Binder replacements against restriction endonuclease subunit S

Target, restriction endonuclease subunit S from Betaproteobacteria (possibly one domain of it): MKLVRLDSLFDVKYGHSLELNRLTKTSKDTGVPFVSRKGSNNGIDCYVEKLPDIEPNQAGDLTCALGGTVMATFLQERPYYTAFHVACLTPKEHLNKAQLLYYSTCIMANKYRYNYGRQANKTLRGLMLPDTNNIPDWINPTIENIKKNIIKNIGL

Starting binder: EIIKMSEDNPIEFLKILLIIDSGDLVSEIDEDGLLVVYDKDDTSEPIMVFDEETLQQTFEQVKNYVLNQ

In silico complex, binder last:
Amino acid sequence: MKLVRLDSLFDVKYGHSLELNRLTKTSKDTGVPFVSRKGSNNGIDCYVEKLPDIEPNQAGDLTCALGGTVMATFLQERPYYTAFHVACLTPKEHLNKAQLLYYSTCIMANKYRYNYGRQANKTLRGLMLPDTNNIPDWINPTIENIKKNIIKNIGL
Amino acid sequence: EIIKMSEDNPIEFLKILLIIDSGDLVSEIDEDGLLVVYDKDDTSEPIMVFDEETLQQTFEQVKNYVLNQ
């Protein structure tokens, strides 16, 4: 299997580094997701009012916690803001949502590498990941099959 | 069936989702109960290691994606 650097697949940027206590919380329906270093709820801590001078990052990124719940990596389906110590991973080439979920899983599963003071912010760019040619062809059908089975059980 | 199997067996859920043990990836459960995944042709170092927290995070993210469609 060919492995490549994470920064060959994604543009890696530090997030907004916003302080939540200086923002105005609002509802999910009206607000912008505020992504922190948490390991649940796709990293979304709460929803905040859009700031006039700071644009949210685009939908379709992965966010990766560089502290707290280190290596927690989530697909952001909406434009979003971030707290401190969150990396924003923008695909260099188009990836569909199933492929993005595949890579988020691969990145999260490298958490074991970060102990004894090793910093994710210094090594994340060089993390070795499967090349896009090695993404399983069947990953899209598998996610769609899971989706159909969840919907079937909820709907009835 | 797949939903119930997923909730009751997160390791099998991941193997199905990522096609572990059927392609270029092979896996084992180590002494500590971690799911360790290797390149089939190079087992000198793991590609992925899943502890209980990582399994739950992965499962929760896929579930949230599906439920928010």
């Amino acid at each position: 299997m060919k492995l490549v650097r994470l920064d060959s697949l994604f543009d890696v940027k530090y997030g907004h580094s916003l302080e939540l206590n200086r923002l105005t919380k609002t509802s999910k329906d009206t607000g912008v997701p505020f992504v922190s270093r948490k390991g649940s709820n796709n990293g979304i801590d709460c929803y905040v009012e859009k700031l006039p001078d700071i644009e949210p990052n685009q939908a379709g990124d992965l966010t990766c916690a560089l502290g707290g719940t280190v290596m927690a990596t989530f697909l952001q389906e909406r434009p979003y803001y971030t707290a401190f110590h969150v990396a924003c991973l923008t695909p260099k080439e188009h990836l569909n949502k199933a492929q993005l979920l595949y890579y988020s899983t691969c990145i999260m599963a490298n958490k074991y590498r970060y102990n004894y003071g090793r910093q994710a912010n210094k090594t994340l760019r060089g993390l070795m990941l499967p090349d896009t040619n090695n993404i399983p062809d069947w990953i899209n059908p598998t996610i769609e099959n899971i989706k159909k089975n969840i919907i079937k059980n909820i709907g009835l | 069936e797949i939903i119930k199997m997923s909730e009751d067996n997160p390791i099998e859920f991941l193997k199905i989702l990522l096609i572990i043990d059927s392609g270029d990836l092979v896996s084992e459960i180590d002494e500590d109960g971690l799911l360790v995944v290797y390149d089939k042709d190079d087992t000198s170092e793991p590609i992925m290691v899943f502890d209980e927290e990582t399994l739950q995070q992965t499962f929760e993210q896929v579930k949230n994606y599906v439920l928010n469609q």

All structures and binding effects here came from computation, with nothing measured.

1. With Ile19Leu and Phe50Leu, the binder was expected to be weaker than the starting design, the initial reference. Ile19 had rested against the target's Trp138, and Phe50, on the third strand, against target Thr105 and Ala109. The mutant could not be placed reliably, so contacts offered no explanation.

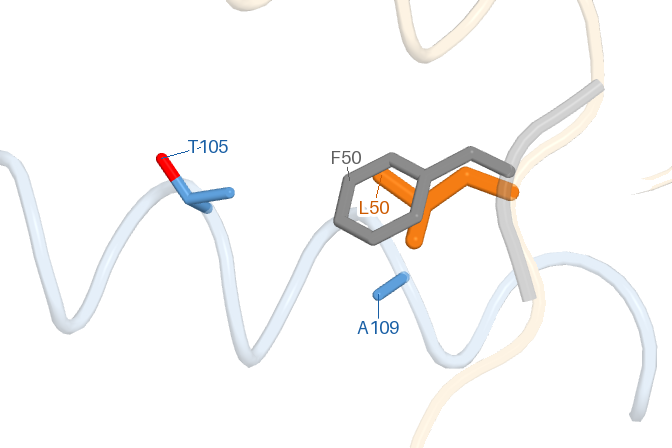
Phe50Leu near target Thr105 and Ala109, with the old side chain gray, the new one orange and target residues blue. In every panel, a dashed line is a polar contact in that particular model; some don't hold up in repeat predictions, and the text doesn't count them.

2. Leu17Ile, Thr58Val and Val66Phe gave what was expected to be a stronger binder, which became the reference. Ile17 firmed up a marginal contact with target Ile146, and Val58 stayed against target Thr105. Phe66, in the third helix, traded target Ile150 for Ile143 and Ile146. Better burial of these isoleucines may have helped, though no replacement was tested alone.

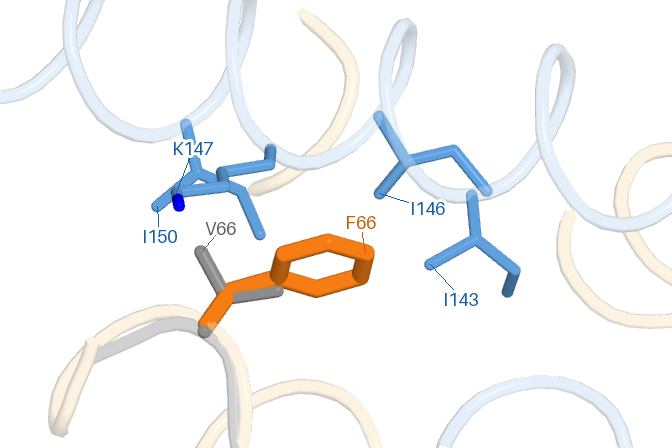
Val66Phe with target Ile143, Ile146, Lys147 and Ile150.

3. A far weaker binder was expected from Glu1Ile, Phe50Met and Asp51Glu. Glu1 had no lasting contact, whereas Phe50 covered target Thr105 and Ala109, and Asp51 formed a salt bridge with target Lys111. Disturbing that pair was a plausible cause, but the mutant's placement was too uncertain to tell.

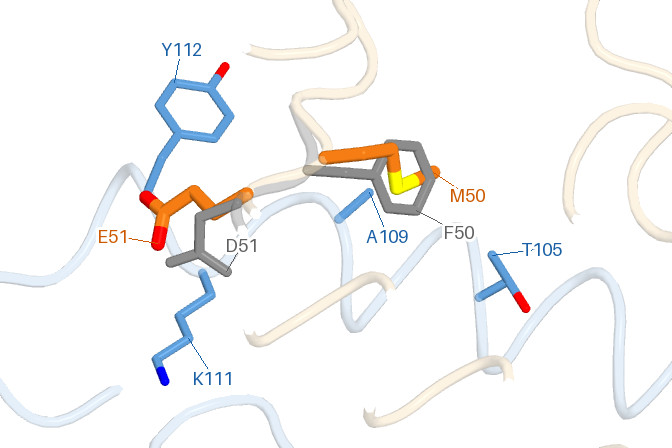
Phe50Met and Asp51Glu with target Thr105, Ala109, Lys111 and Tyr112.

4. Ser6Ile and Tyr65Phe were expected to make a stronger binder and were kept. Ile6, in the first helix, only grazed target Ile150. Phe65 lay against target Lys97 and Leu101 as tyrosine had, suggesting the hydroxyl was dispensable. These small differences did not clearly explain the gain.

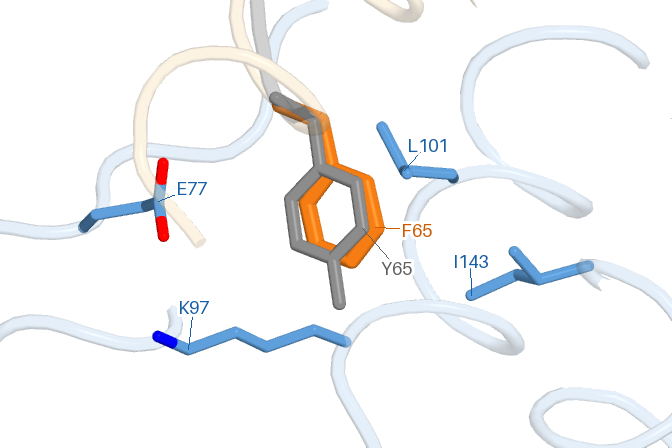
Tyr65Phe with target Glu77, Lys97, Leu101 and Ile143.

5. Ile16Leu with Gln69His left expected binding about unchanged, and the reference stood. Leu16, in the second helix, left target Asn149 for Trp138, Ile150, Asn153 and Ile154. The terminal His69 hydrogen-bonded to target Glu77, which glutamine had only brushed. The added contacts brought no evident benefit.

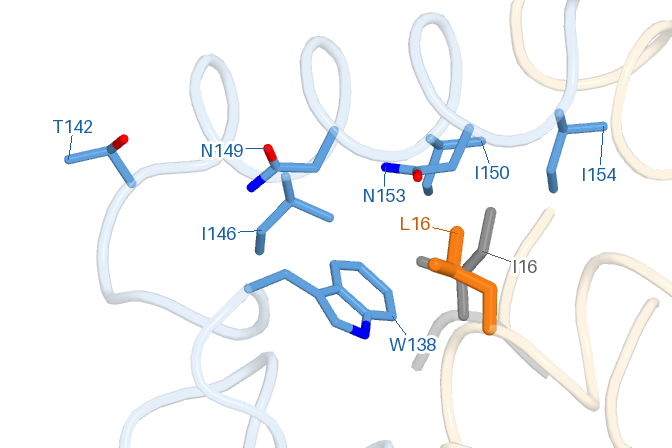
Ile16Leu with target Trp138, Asn149, Ile150, Asn153 and Ile154.

6. The Leu14Lys, Phe50Met mutant was expected to be a much weaker binder. Lys14 reached target Ile154, while Met50 kept target Ala109 but lost Thr105. A flexible methionine may cover this patch less well than a ring, although placing a charge at formerly nonpolar position 14 could also have hurt.

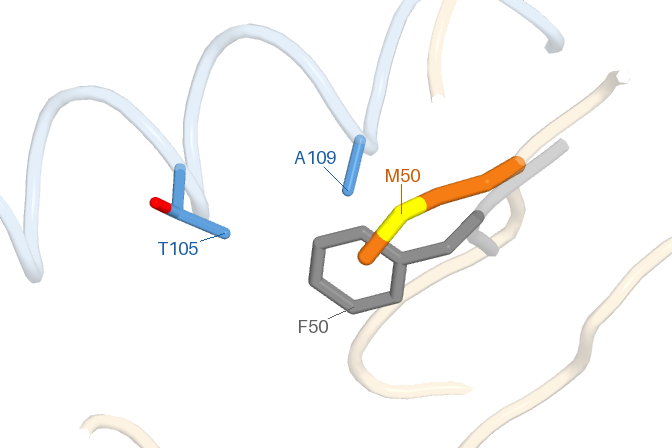
Phe50Met with target Thr105 and Ala109.

7. Phe13Leu and Phe50Leu were also expected to yield a far weaker binder. Position 13 moved from target Ile146 to Ile150, and Leu50 held only target Ala109. As in mutant 6, the binder's Leu18 lost target Tyr102. The repetition suggested that Phe50 supported the surrounding interface.

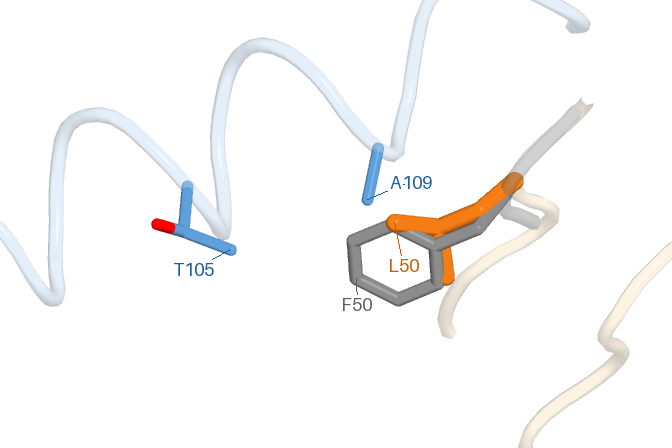
Phe50Leu with target Thr105 and Ala109.

8. Met5Ile, Ile20Lys and Ser22Asn made little difference to expected binding and were dropped. Position 5 exchanged target Ile150 and Ile151 for Ile154, Lys20 met target Asn153, and Asn22 skimmed target Met1 and Asn134. The binder's Leu18 and Ile19 each lost a contact, perhaps offsetting any gains.

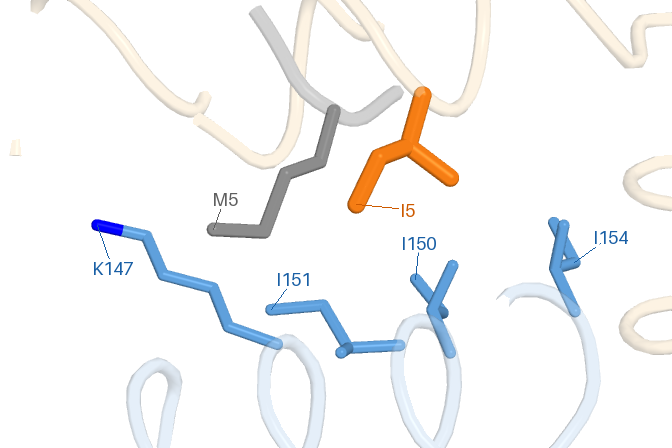
Met5Ile with target Lys147, Ile150, Ile151 and Ile154.

9. Ile16Leu, Ile47Leu and Val62Leu produced an expected stronger binder, the next reference. Leu16 moved from target Asn149 to Ile150. Leu47, on the third strand, settled against target Leu3 and made a backbone hydrogen bond to Asn110. Leu62 reached target Leu101, which the shorter valine had not. Since Ile16Leu had appeared in neutral mutant 5, the other new hydrophobic contacts seemed likelier contributors.

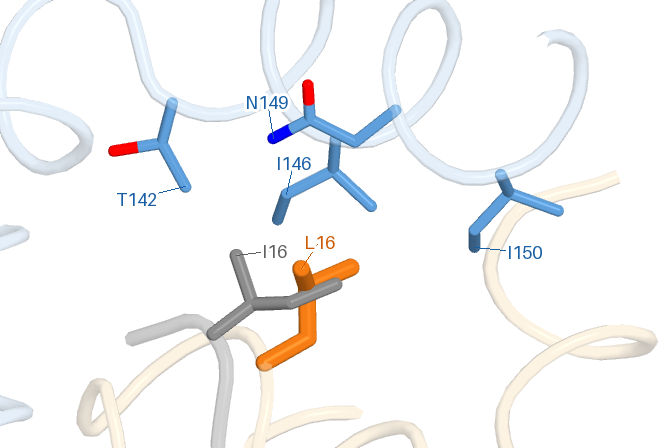
Ile16Leu with target Thr142, Ile146, Asn149 and Ile150.

10. With Glu53Gln, Val58Ala and Leu62Ala, a weaker binder was expected. The salt bridge from position 53 to target Lys111 became a neutral hydrogen bond. Ala58 scarcely reached target Thr105 and Met108, though Ala62 still met target Leu101. Lost charge and lost bulk along the third helix could both have mattered.

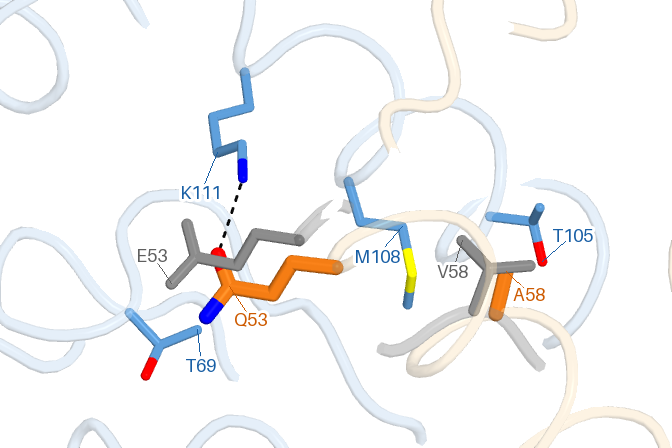
Glu53Gln and Val58Ala with target Thr69, Thr105, Met108 and Lys111.

11. Ser22Asn, Val26Ile and Leu67Glu were expected to give a stronger binder and were carried forward. Unlike serine, loop residue Asn22 hydrogen-bonded to the backbone of target Asn134 and leaned on Pro136. Positions 26 and 67 remained without lasting contacts. The binder also repositioned, bringing its Ile19 against target Leu101 and Tyr102. That fit may have been the benefit, as Ser22Asn had accompanied no gain in mutant 8.

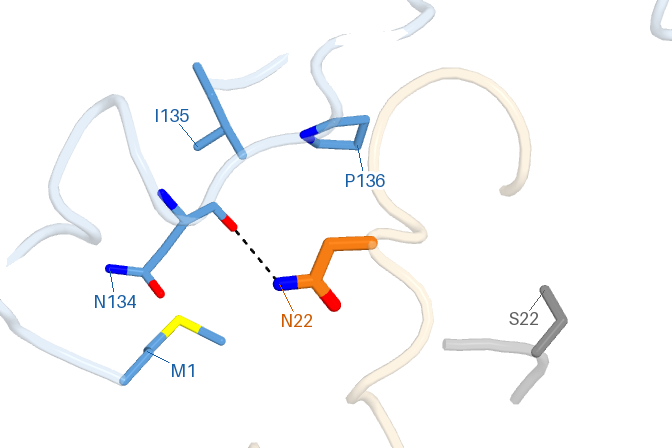
Ser22Asn with target Met1, Asn134, Ile135 and Pro136, the old binder superimposed on the new pose.

12. The mutant carrying Ile20Phe, Asp51Glu and Gln57Asn was expected to be a far weaker binder. Phe20 added target Cys106 to Tyr102 and Thr105, and Asn57 met target Gly39. However, the longer Glu51 lost the salt bridge to target Lys111, suggesting that reach mattered as well as charge. The ring at position 20 may also have crowded the binder's Ile19, which lost target Leu101.

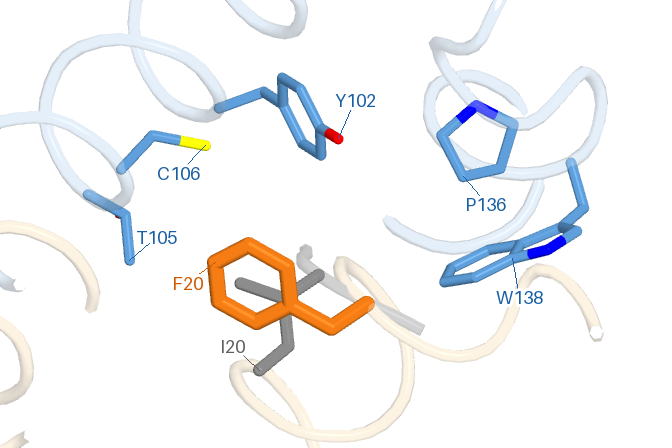
Ile20Phe with target Tyr102, Thr105, Cys106, Pro136 and Trp138.

13. Ile19Phe plus Asp21Tyr likewise gave an expected far weaker binder. Ile19 had nestled among target Ala98, Leu101, Tyr102 and Ile139, whereas Phe19 met only Trp138 and Ile139. Tyr21 stayed peripheral, and the binder's Ile20 lost target Tyr102 and Thr105. The ring at position 19 was perhaps too bulky for that site.

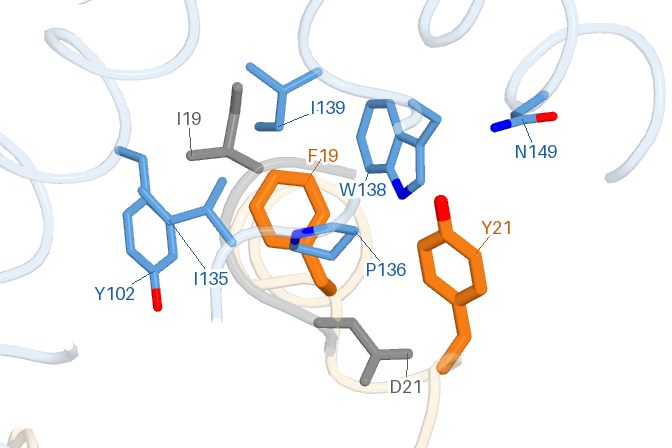
Ile19Phe and Asp21Tyr with target Tyr102, Pro136, Trp138 and Ile139, the old binder superimposed on the new pose.

14. For Leu18Met, Val49Glu and Leu62Ala, the expectation was a much weaker binder. Met18 kept target Trp138 but traded Ile150 for Ile146 and Asn149. Glu49 retained the backbone bond to target Ala109, though glutamate generally suits strands less well than valine. Ala62 lost target Leu101, but had kept it in mutant 10, so that loss could not explain both setbacks.

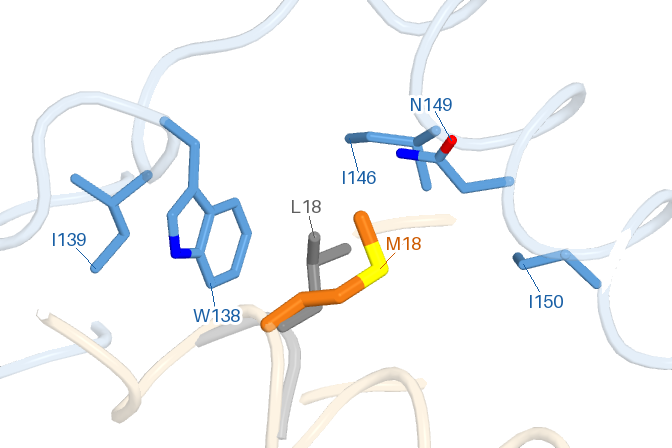
Leu18Met with target Trp138, Ile139, Ile146, Asn149 and Ile150.

15. Ile19Gly, Ile20Leu and Glu45Ala were expected to bind about as well as the reference, which was retained. Positions 19 and 20 gave up their contacts around target Tyr102, and Ala45 lost the salt bridge to target Arg113. The binder resettled, with its Phe13 on target Ile150 and its Leu16 backbone bonded to target Trp138, which possibly compensated.

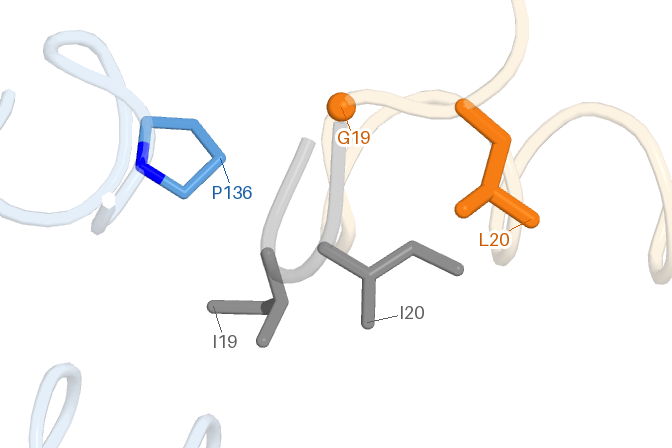
Ile19Gly and Ile20Leu with target Pro136, the old binder superimposed on the new pose.

16. Leu47Met, Glu53Val and Phe66Tyr were expected to make a weaker binder. Met47 kept leucine's contacts with target Met1 and Asn110, and Tyr66 moved from target Ile146 to Ile143. Val53 could not form the salt bridge to target Lys111, a loss shared with mutant 10 and a plausible cause.

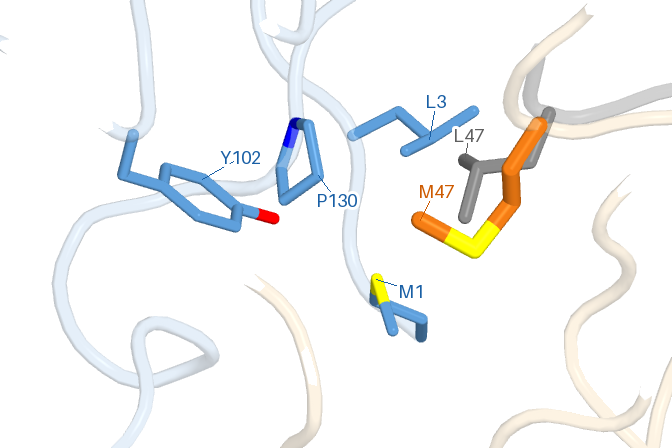
Leu47Met with target Met1, Leu3, Tyr102 and Pro130.

Mutant 11 was the best overall, expected to be a far stronger binder than the start, with a confidently modelled interface: EIIKMIEDNPIEFLKLILIIDNGDLISEIDEDGLLVVYDKDDTSEPLMVFDEETLQQVFEQLKNFFENQ

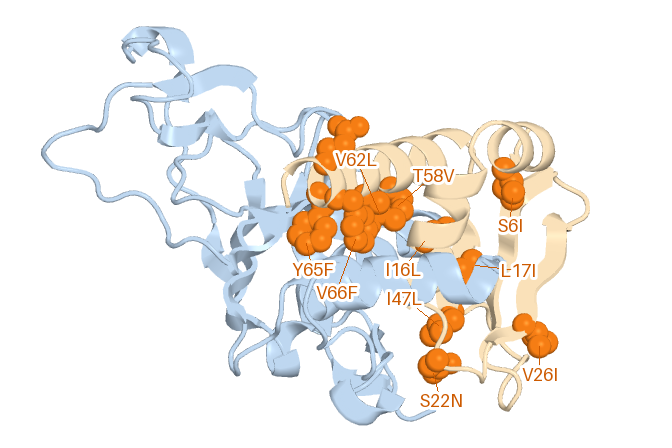
The final complex, with the target pale blue, the binder pale orange and side chains changed from the start as orange spheres.

Because replacements came in groups, these preferences are inferences. The predictions favored a binder whose residues 46, 47 and 49 made backbone hydrogen bonds along target Ala109 to Arg113. They favored Phe50 over target Thr105 and Ala109, and Asp51 and Glu53 paired with target Lys111. Along the third helix, they favored nonpolar Val58, Leu62, Phe65 and Phe66 against target Thr105, Met108, Leu101, Ile143 and Ile146, with Gln61 supplying hydrogen bonds to target Leu75 and Ser104. Aliphatic binder residues at 18 to 20 suited the surface around target Tyr102 and Trp138, although those at 19 and 20 proved dispensable when the binder resettled.

The predictions disfavored mutants that replaced Phe50, lengthened Asp51, removed the charge at 53, shrank 58 or 62 to alanine, or put aromatic rings at 19 or 20.